The target is a NUDIX hydrolase from Micrococcaceae. Its site combines a nonpolar patch on the strands with basic side chains from a helix and the surrounding surface. Structures and binding effects here may look convincing, but all are computed and none is measured.

Target sequence: MPRQPLVSIDTVPLLVRDGRLHVVLGDRVFEPFLGQAALPGVLLLGNERMHEAALRALESKIGVGAADVLALSGAGVFDNPDRDPRGPTISIVHTAILRPRTALPESGVRAVPLDEARGLPFDHEAIIRRTAGTVLDSLWRDLPLTRALLGSTFSTADAARRERELAAAAGRPEPDTSNLGRTFAKSPLLSKAAAAAEPRGKGKPAALWAWIDAESRPSA

Starting minibinder, 67 residues: SRRDGQIADYLIEMAWFLLANPGIATAELAKRYEELDALAKENNGLVSPEIGSMIQRFKEEVERRAQ

In silico complex, binder last:
């Protein structure tokens, strides 16, 4: 037993709310770090798949059921032997993109703007930093992840904001997003939405993009 | 429920870490067992067979050290 680390499955649950990208954290209800906000995580059970453990962590720690998880992707392994003060662990991390309107418990769970998730227990700040970079690098390459993060329709401004938020959380230079609208206009994956320029507020960017359904695309 | 899931996950976590840490003080072990017992009762006394087996092994270790 002491010669092998335990396996932790930790999840980085991402939620777009009020136009900002948040990470959802649960208050720890037991030692160590009692009362501090942390990423939802569980120890992997002997006959459990990793994605099952990730979903269990979401439900038991932050009250999020599988129906609210739009995408669940592997996000790396963290193996610092001192990461857990209770004993050696490795963490196998998943990114979970949550439905924007996911209901969260009234207490013990908080949605924190991604760039404000600091001073977290264990190695969770490092996990968020590397995960943000991985998600940023995966945009437009991992289409299920990208669609889950941006939604069925999205503005150029919202896409630019997601990239800036991820880059900031990853400790990277602010990305150049000045060409996104031109890039989207040329993309075979996107079309302008019929309801572009929704009049929800003054100054809202007019261009909305929608994903082209593979069934409705002309054959190449 | 979320509360039931938190208790179950803590029981697993506490049992595994404590069993893996033979140097834990007897008083600390006994305190953690009392927390485990109280939380298991709060979870309506119902845990999965796997968790129940782990709790039983933890209880036996606490009793062994008390001898």
């Amino acid at each position: 037993m002491p010669r092998q680390p335990l396996v932790s499955i930790d999840t980085v649950p991402l939620l777009v709310r009020d136009g900002r990208l948040h990470v959802v954290l649960g208050d720890r209800v037991f030692e160590p770090f009692l009362g501090q906000a942390a990423l939802p995580g569980v120890l992997l059970l002997g006959n459990e798949r990793m994605h099952e453990a990730a979903l269990r962590a979401l439900e038991s720690k932050i009250g999020v059921g599988a129906a609210d998880v739009l995408a669940l992707s592997g996000a790396g392994v963290f193996d610092n032997p001192d990461r857990d003060p209770r004993g050696p662990t490795i963490s196998i991390v998943h990114t979970a993109i949550l439905r924007p309107r996911t209901a969260l418990p009234e207490s013990g769970v908080r949605a924190v703007p991604l760039d404000e998730a600091r001073g977290l227990p264990f190695d969770h700040e490092a996990i968020i930093r590397r995960t943000a970079g991985t998600v940023l690098d995966s945009l437009w390459r991992d289409l299920p992840l990208t669609r889950a993060l941006l939604g069925s329709t999205f503005s150029t401004a919202d896409a630019a904001r997601r990239e800036r938020e991820l880059a900031a959380a990853a400790g990277r230079p602010e990305p150049d997003t000045s060409n996104l609208g031109r890039t989207f206009a040329k993309s075979p994956l996107l079309s302008k939405a019929a309801a572009a320029a929704e009049p929800r507020g003054k100054g809202k960017p007019a261009a909305l993009w929608a994903w082209i359904d593979a069934e409705s695309r002309p054959s190449a | 429920s979320r509360r039931d899931g938190q208790i179950a996950d803590y029981l697993i976590e506490m049992a595994w870490f404590l069993l893996a840490n033979p140097g834990i003080a007897t008083a600390e072990l006994a305190k953690r067992y009392e927390e485990l017992d109280a939380l298991a009762k709060e979870n309506n006394g119902l845990v999965s067979p796997e968790i129940g087996s782990m709790i039983q092994r933890f209880k036996e270790e606490v009793e062994r050290r008390a001898q």

The binder engages mainly through its first helix. Its Asp9 and Glu13 pair with target Arg56 and Arg86 respectively, its Tyr10 rests on target Phe30, and its Trp16 and Phe17 cover the patch around target Leu6. Each variant is compared with the parent, the best design so far.

## Variant 1: position 9

The swap p.Asp9Glu scores above the starting design. Both acids form a salt bridge with target Arg56 and contact Val42 and Lys61, though glutamate gives up a hydrogen bond to Ser60. Its extra methylene may let it reach Arg56 more comfortably. This variant becomes the parent.

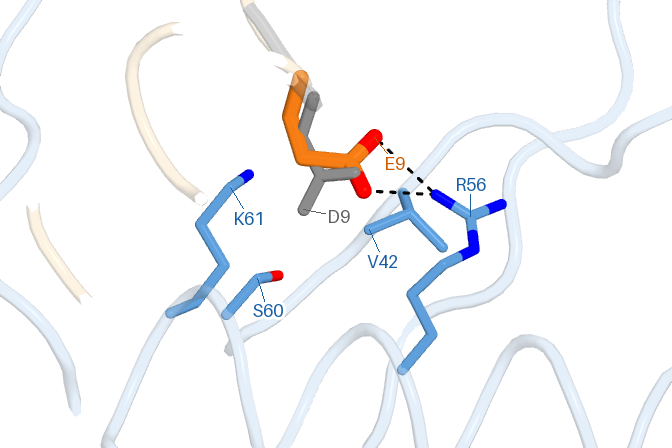
The swap p.Asp9Glu, with the old side chain gray, the new one orange, and target Val42, Arg56, Ser60 and Lys61 blue. Here and below, any dashes link polar atoms that lie close in one sampled model; some don't hold up in repeat predictions, and the text doesn't count them.

## Variant 2: position 10

The calculation strongly disfavors p.Tyr10Leu. Tyrosine lies against target Phe30, whereas the leucine variant cannot be placed reliably. Leucine, with neither a ring nor a polar tip, may have little to offer this loop.

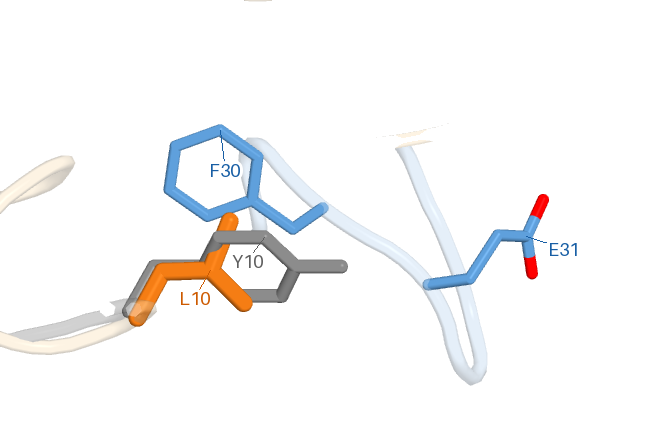
The swap p.Tyr10Leu beside target Phe30 and Glu31.

## Variant 3: position 6

With p.Gln6Asp, the design is less likely to bind, by the model. This first-helix position keeps its contact with target Val29 and adds a backbone hydrogen bond with Ser60, while binder Arg2 changes its partners on the target backbone. These contacts do not explain the decline.

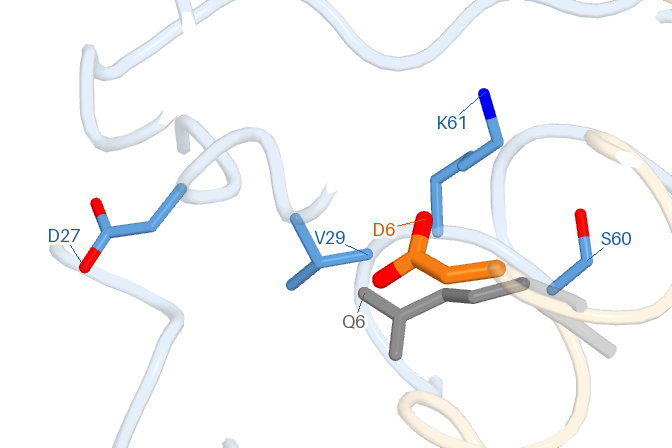
The swap p.Gln6Asp among target Asp27, Val29, Ser60 and Lys61.

## Variant 4: positions 5 and 22

Together, p.Gly5Ser and p.Pro22Glu score below the parent. Serine makes fuller contact with target Ser60, but in the binder's loop, glutamate only grazes target Met1 and Arg3, where proline sits against Arg3. Losing proline's packing or rigidity may be the cost, though neither swap is tested alone.

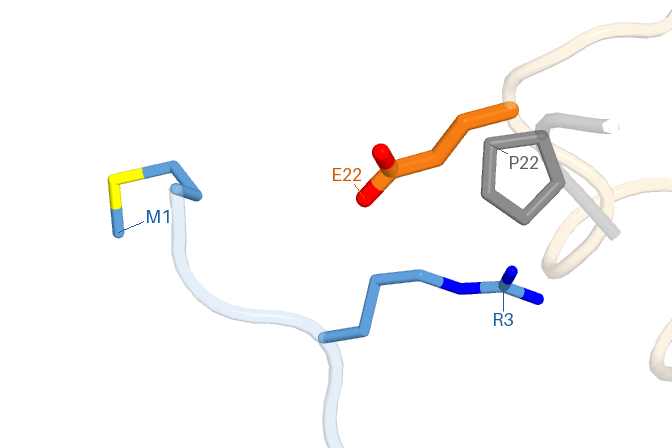
The swap p.Pro22Glu near target Met1 and Arg3.

## Variant 5: positions 9 and 10

Combining p.Glu9Arg with p.Tyr10Phe is predicted to impair binding severely, and no dependable pose emerges. Arginine puts a positive charge where glutamate pairs with target Arg56, so repulsion is plausible. The loss of tyrosine's hydroxyl cannot be judged separately.

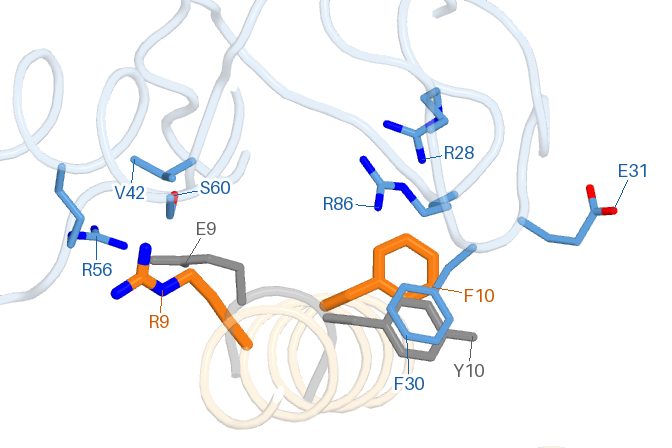
The swaps p.Glu9Arg and p.Tyr10Phe laid onto the parent's pose, near target Arg28, Phe30, Val42 and Arg56.

## Variant 6: position 9

Alone, p.Glu9Leu scores far below the parent and leaves the binder's placement uncertain. Leucine might cover target Val42, but it cannot replace the salt bridge to Arg56, which suggests that the charge matters.

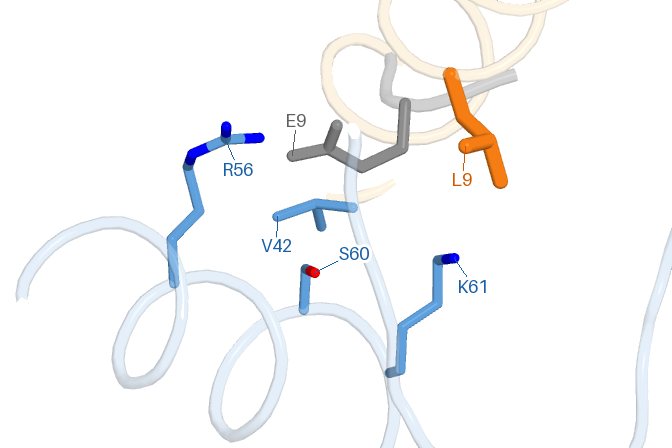
The swap p.Glu9Leu laid onto the parent's pose, with target Val42, Arg56, Ser60 and Lys61.

## Variant 7: position 17

By the model, p.Phe17Tyr makes binding much less likely. Phenylalanine nestles among target Leu6, Leu43, Asp84, Arg86, Gly87 and Thr89; tyrosine yields no trustworthy complex. The pocket may lack room or a hydrogen-bond partner for the added hydroxyl.

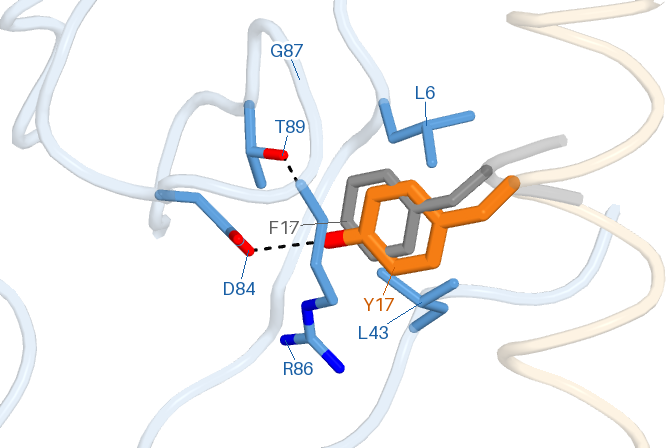
The swap p.Phe17Tyr among target Leu6, Leu43, Asp84, Arg86, Gly87 and Thr89.

## Variant 8: position 21

The loop swap p.Asn21Asp is strongly favored by the calculation. Asparagine only brushes target Arg3, while aspartate settles against it. The two are nearly the same size, so attraction between acid and arginine is the likely reason. The new parent carries Glu9 and Asp21.

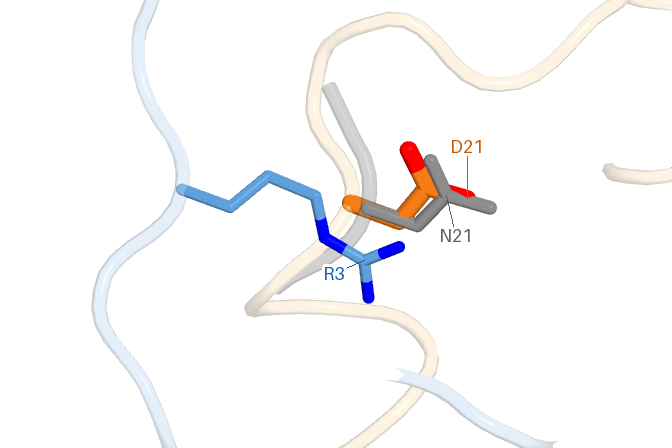
The swap p.Asn21Asp beside target Arg3.

## Variant 9: positions 2 and 9

The pair p.Arg2Met and p.Glu9Ile scores far below the parent. Methionine keeps contact with target Ile62 and Pro105 but loses arginine's hydrogen bond to the Ser107 backbone. Isoleucine still meets target Val42 and Lys61, without the Arg56 salt bridge, and binder Glu13 loses its bridge to Lys61. The missing charge pairs may be responsible, as variant 6 suggests, but methionine could contribute.

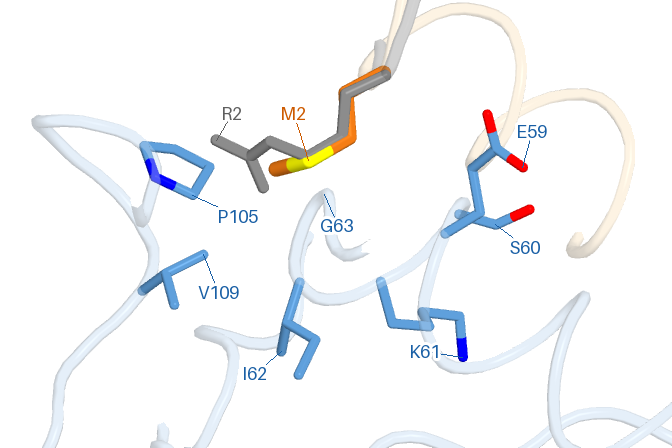
The swap p.Arg2Met near target Lys61, Ile62 and Pro105.

## Variant 10: positions 13 and 20

The calculation heavily disfavors p.Glu13Trp with p.Ala20His. In the parent, Glu13 bridges target Lys61 and Arg86, while Ala20 touches target Leu6 and hydrogen-bonds through its backbone to Arg3. The variant has no reliable pose, perhaps from lost charge, added bulk or both.

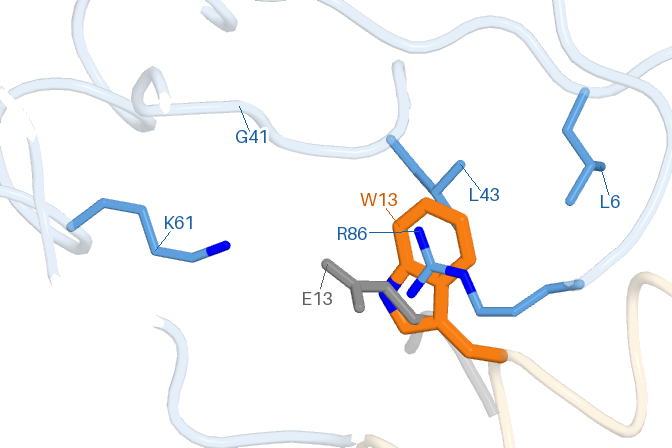
The swap p.Glu13Trp among target Leu6, Leu43, Lys61 and Arg86.

## Variant 11: positions 9 and 10

With p.Glu9Asp and p.Tyr10His, the design is far less likely to bind, by the model. Aspartate retains the bridge to target Arg56, and histidine still meets Phe30. However, binder Ile7 loses target Phe30, binder Ala20 loses target Leu6, and binder Glu13 no longer bridges to Lys61. The helix may sit less snugly, through either swap or both.

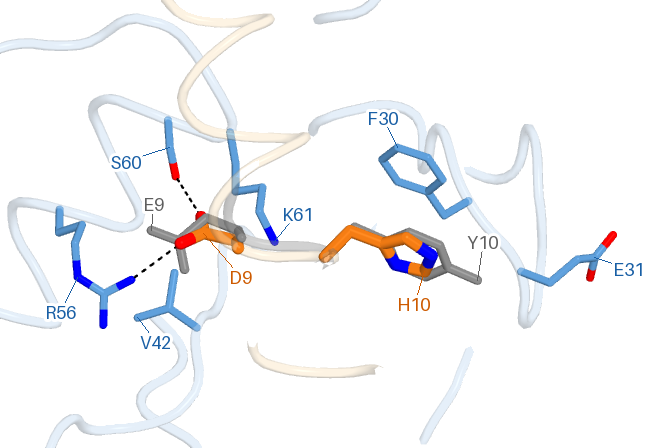
The swaps p.Glu9Asp and p.Tyr10His with target Phe30, Arg56, Ser60 and Lys61.

## Variant 12: positions 7 and 13

Introducing p.Ile7Lys and p.Glu13Lys is predicted to impair binding greatly, and the complex is left unresolved. One lysine replaces a nonpolar contact with target Phe30; the other reverses the charge facing target Lys61 and Arg86. Either could be damaging.

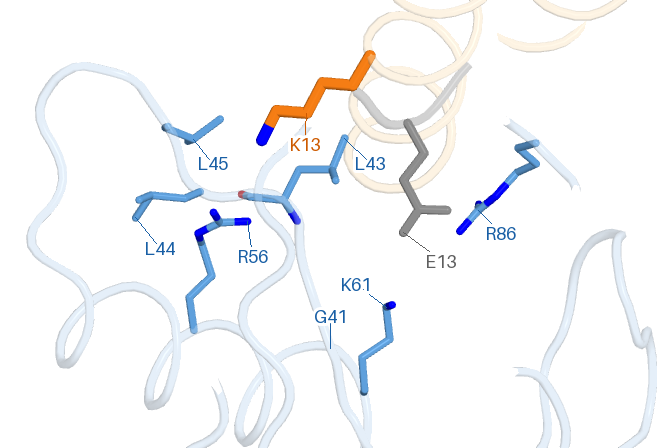
The swap p.Glu13Lys laid onto the parent's pose, near target Leu43, Arg56, Lys61 and Arg86.

## Variant 13: position 39

On the second helix, p.Leu39Glu scores far below the parent. Both side chains merely skim target Phe30, so the contacts offer little explanation. A charge here might disturb packing between the binder's own helices.

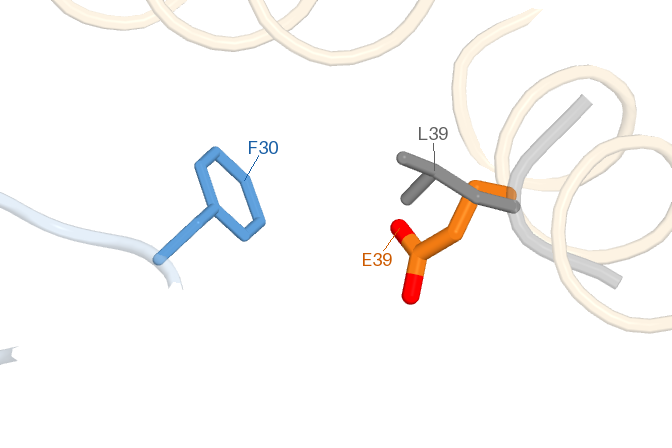
The swap p.Leu39Glu near target Phe30.

## Variant 14: positions 2 and 10

Together, p.Arg2Ile and p.Tyr10Glu are predicted to improve binding. Isoleucine loses the hydrogen bond to target Ser107 but contacts Lys61 as well as Ile62 and Pro105. Glutamate stays against target Phe30, adding a salt bridge to Arg28 and hydrogen bonds to the Val29 and Phe30 backbone. Binder Gln6 also gains hydrogen bonds to target Ser60 and Lys61.

Glutamate's polar contacts, unavailable to leucine in variant 2, may compensate for the missing ring, although neither swap can take sole credit. Both join the parent.

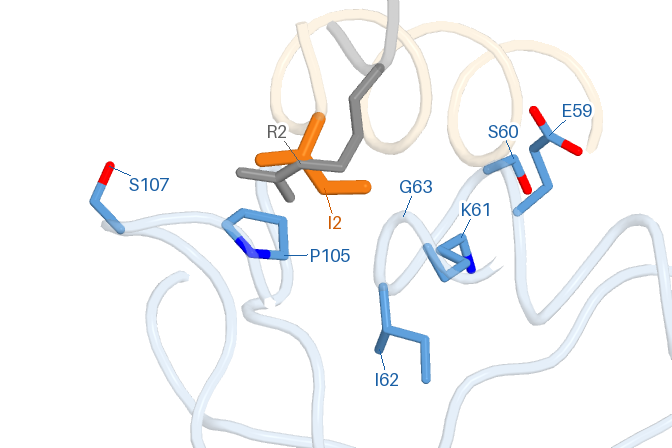
The swap p.Arg2Ile near target Lys61, Ile62, Pro105 and Ser107.

## Variant 15: position 9

The swap p.Glu9Phe is strongly disfavored by the calculation. The ring touches target Ser60 and Lys61 but forfeits the Arg56 salt bridge, the Val42 contact and this parent's hydrogen bond to Ser60. Binder Gln6 also loses hydrogen bonds to the target backbone. Again, nonpolar packing appears unable to replace the acid.

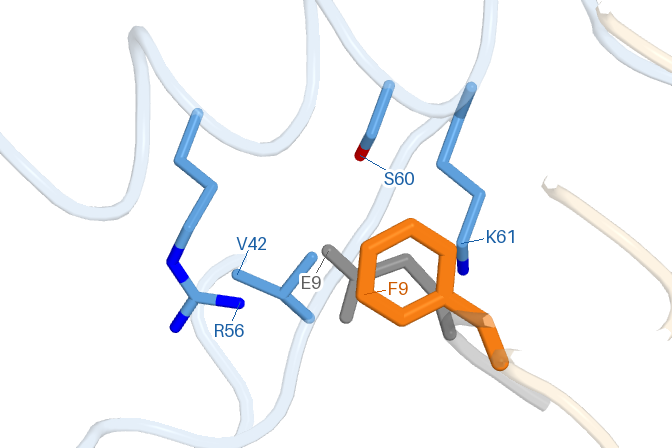
The swap p.Glu9Phe with target Val42, Arg56, Ser60 and Lys61.

## Final design and target preferences

Variant 14 is the best overall and scores far above the start, with a confidently predicted interface. It carries p.Arg2Ile, p.Asp9Glu, p.Tyr10Glu and p.Asn21Asp.

Final sequence: SIRDGQIAEELIEMAWFLLADPGIATAELAKRYEELDALAKENNGLVSPEIGSMIQRFKEEVERRAQ

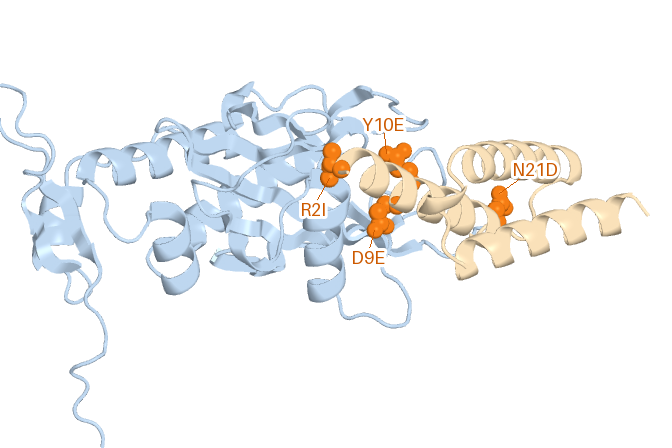
The final complex, with the target pale blue, the binder pale orange, and side chains that differ from the start as orange spheres.

The predictions favor binder acids facing the target's basic residues: Glu9 at Arg56, Glu10 at Arg28, Glu13 among Arg28, Lys61 and Arg86, and Asp21 at Arg3. All form salt bridges in the final model, with positions 9 and 21 supported by single swaps.

Nonpolar binder residues complete the favored interface: Ile2 on target Ile62 and Pro105; Ile7, Leu11 and Leu39 around target Phe30; and Trp16, Phe17 and Ala20 over the patch formed by target Leu6 and Leu43. Glutamine is preferred to aspartate at position 6.

The calculations argue against nonpolar residues at binder position 9, leucine at 10, tyrosine at 17 and glutamate at 39. Paired swaps also caution, less directly, against positive charge at 7, 9 or 13 and bulky rings at 13 or 20.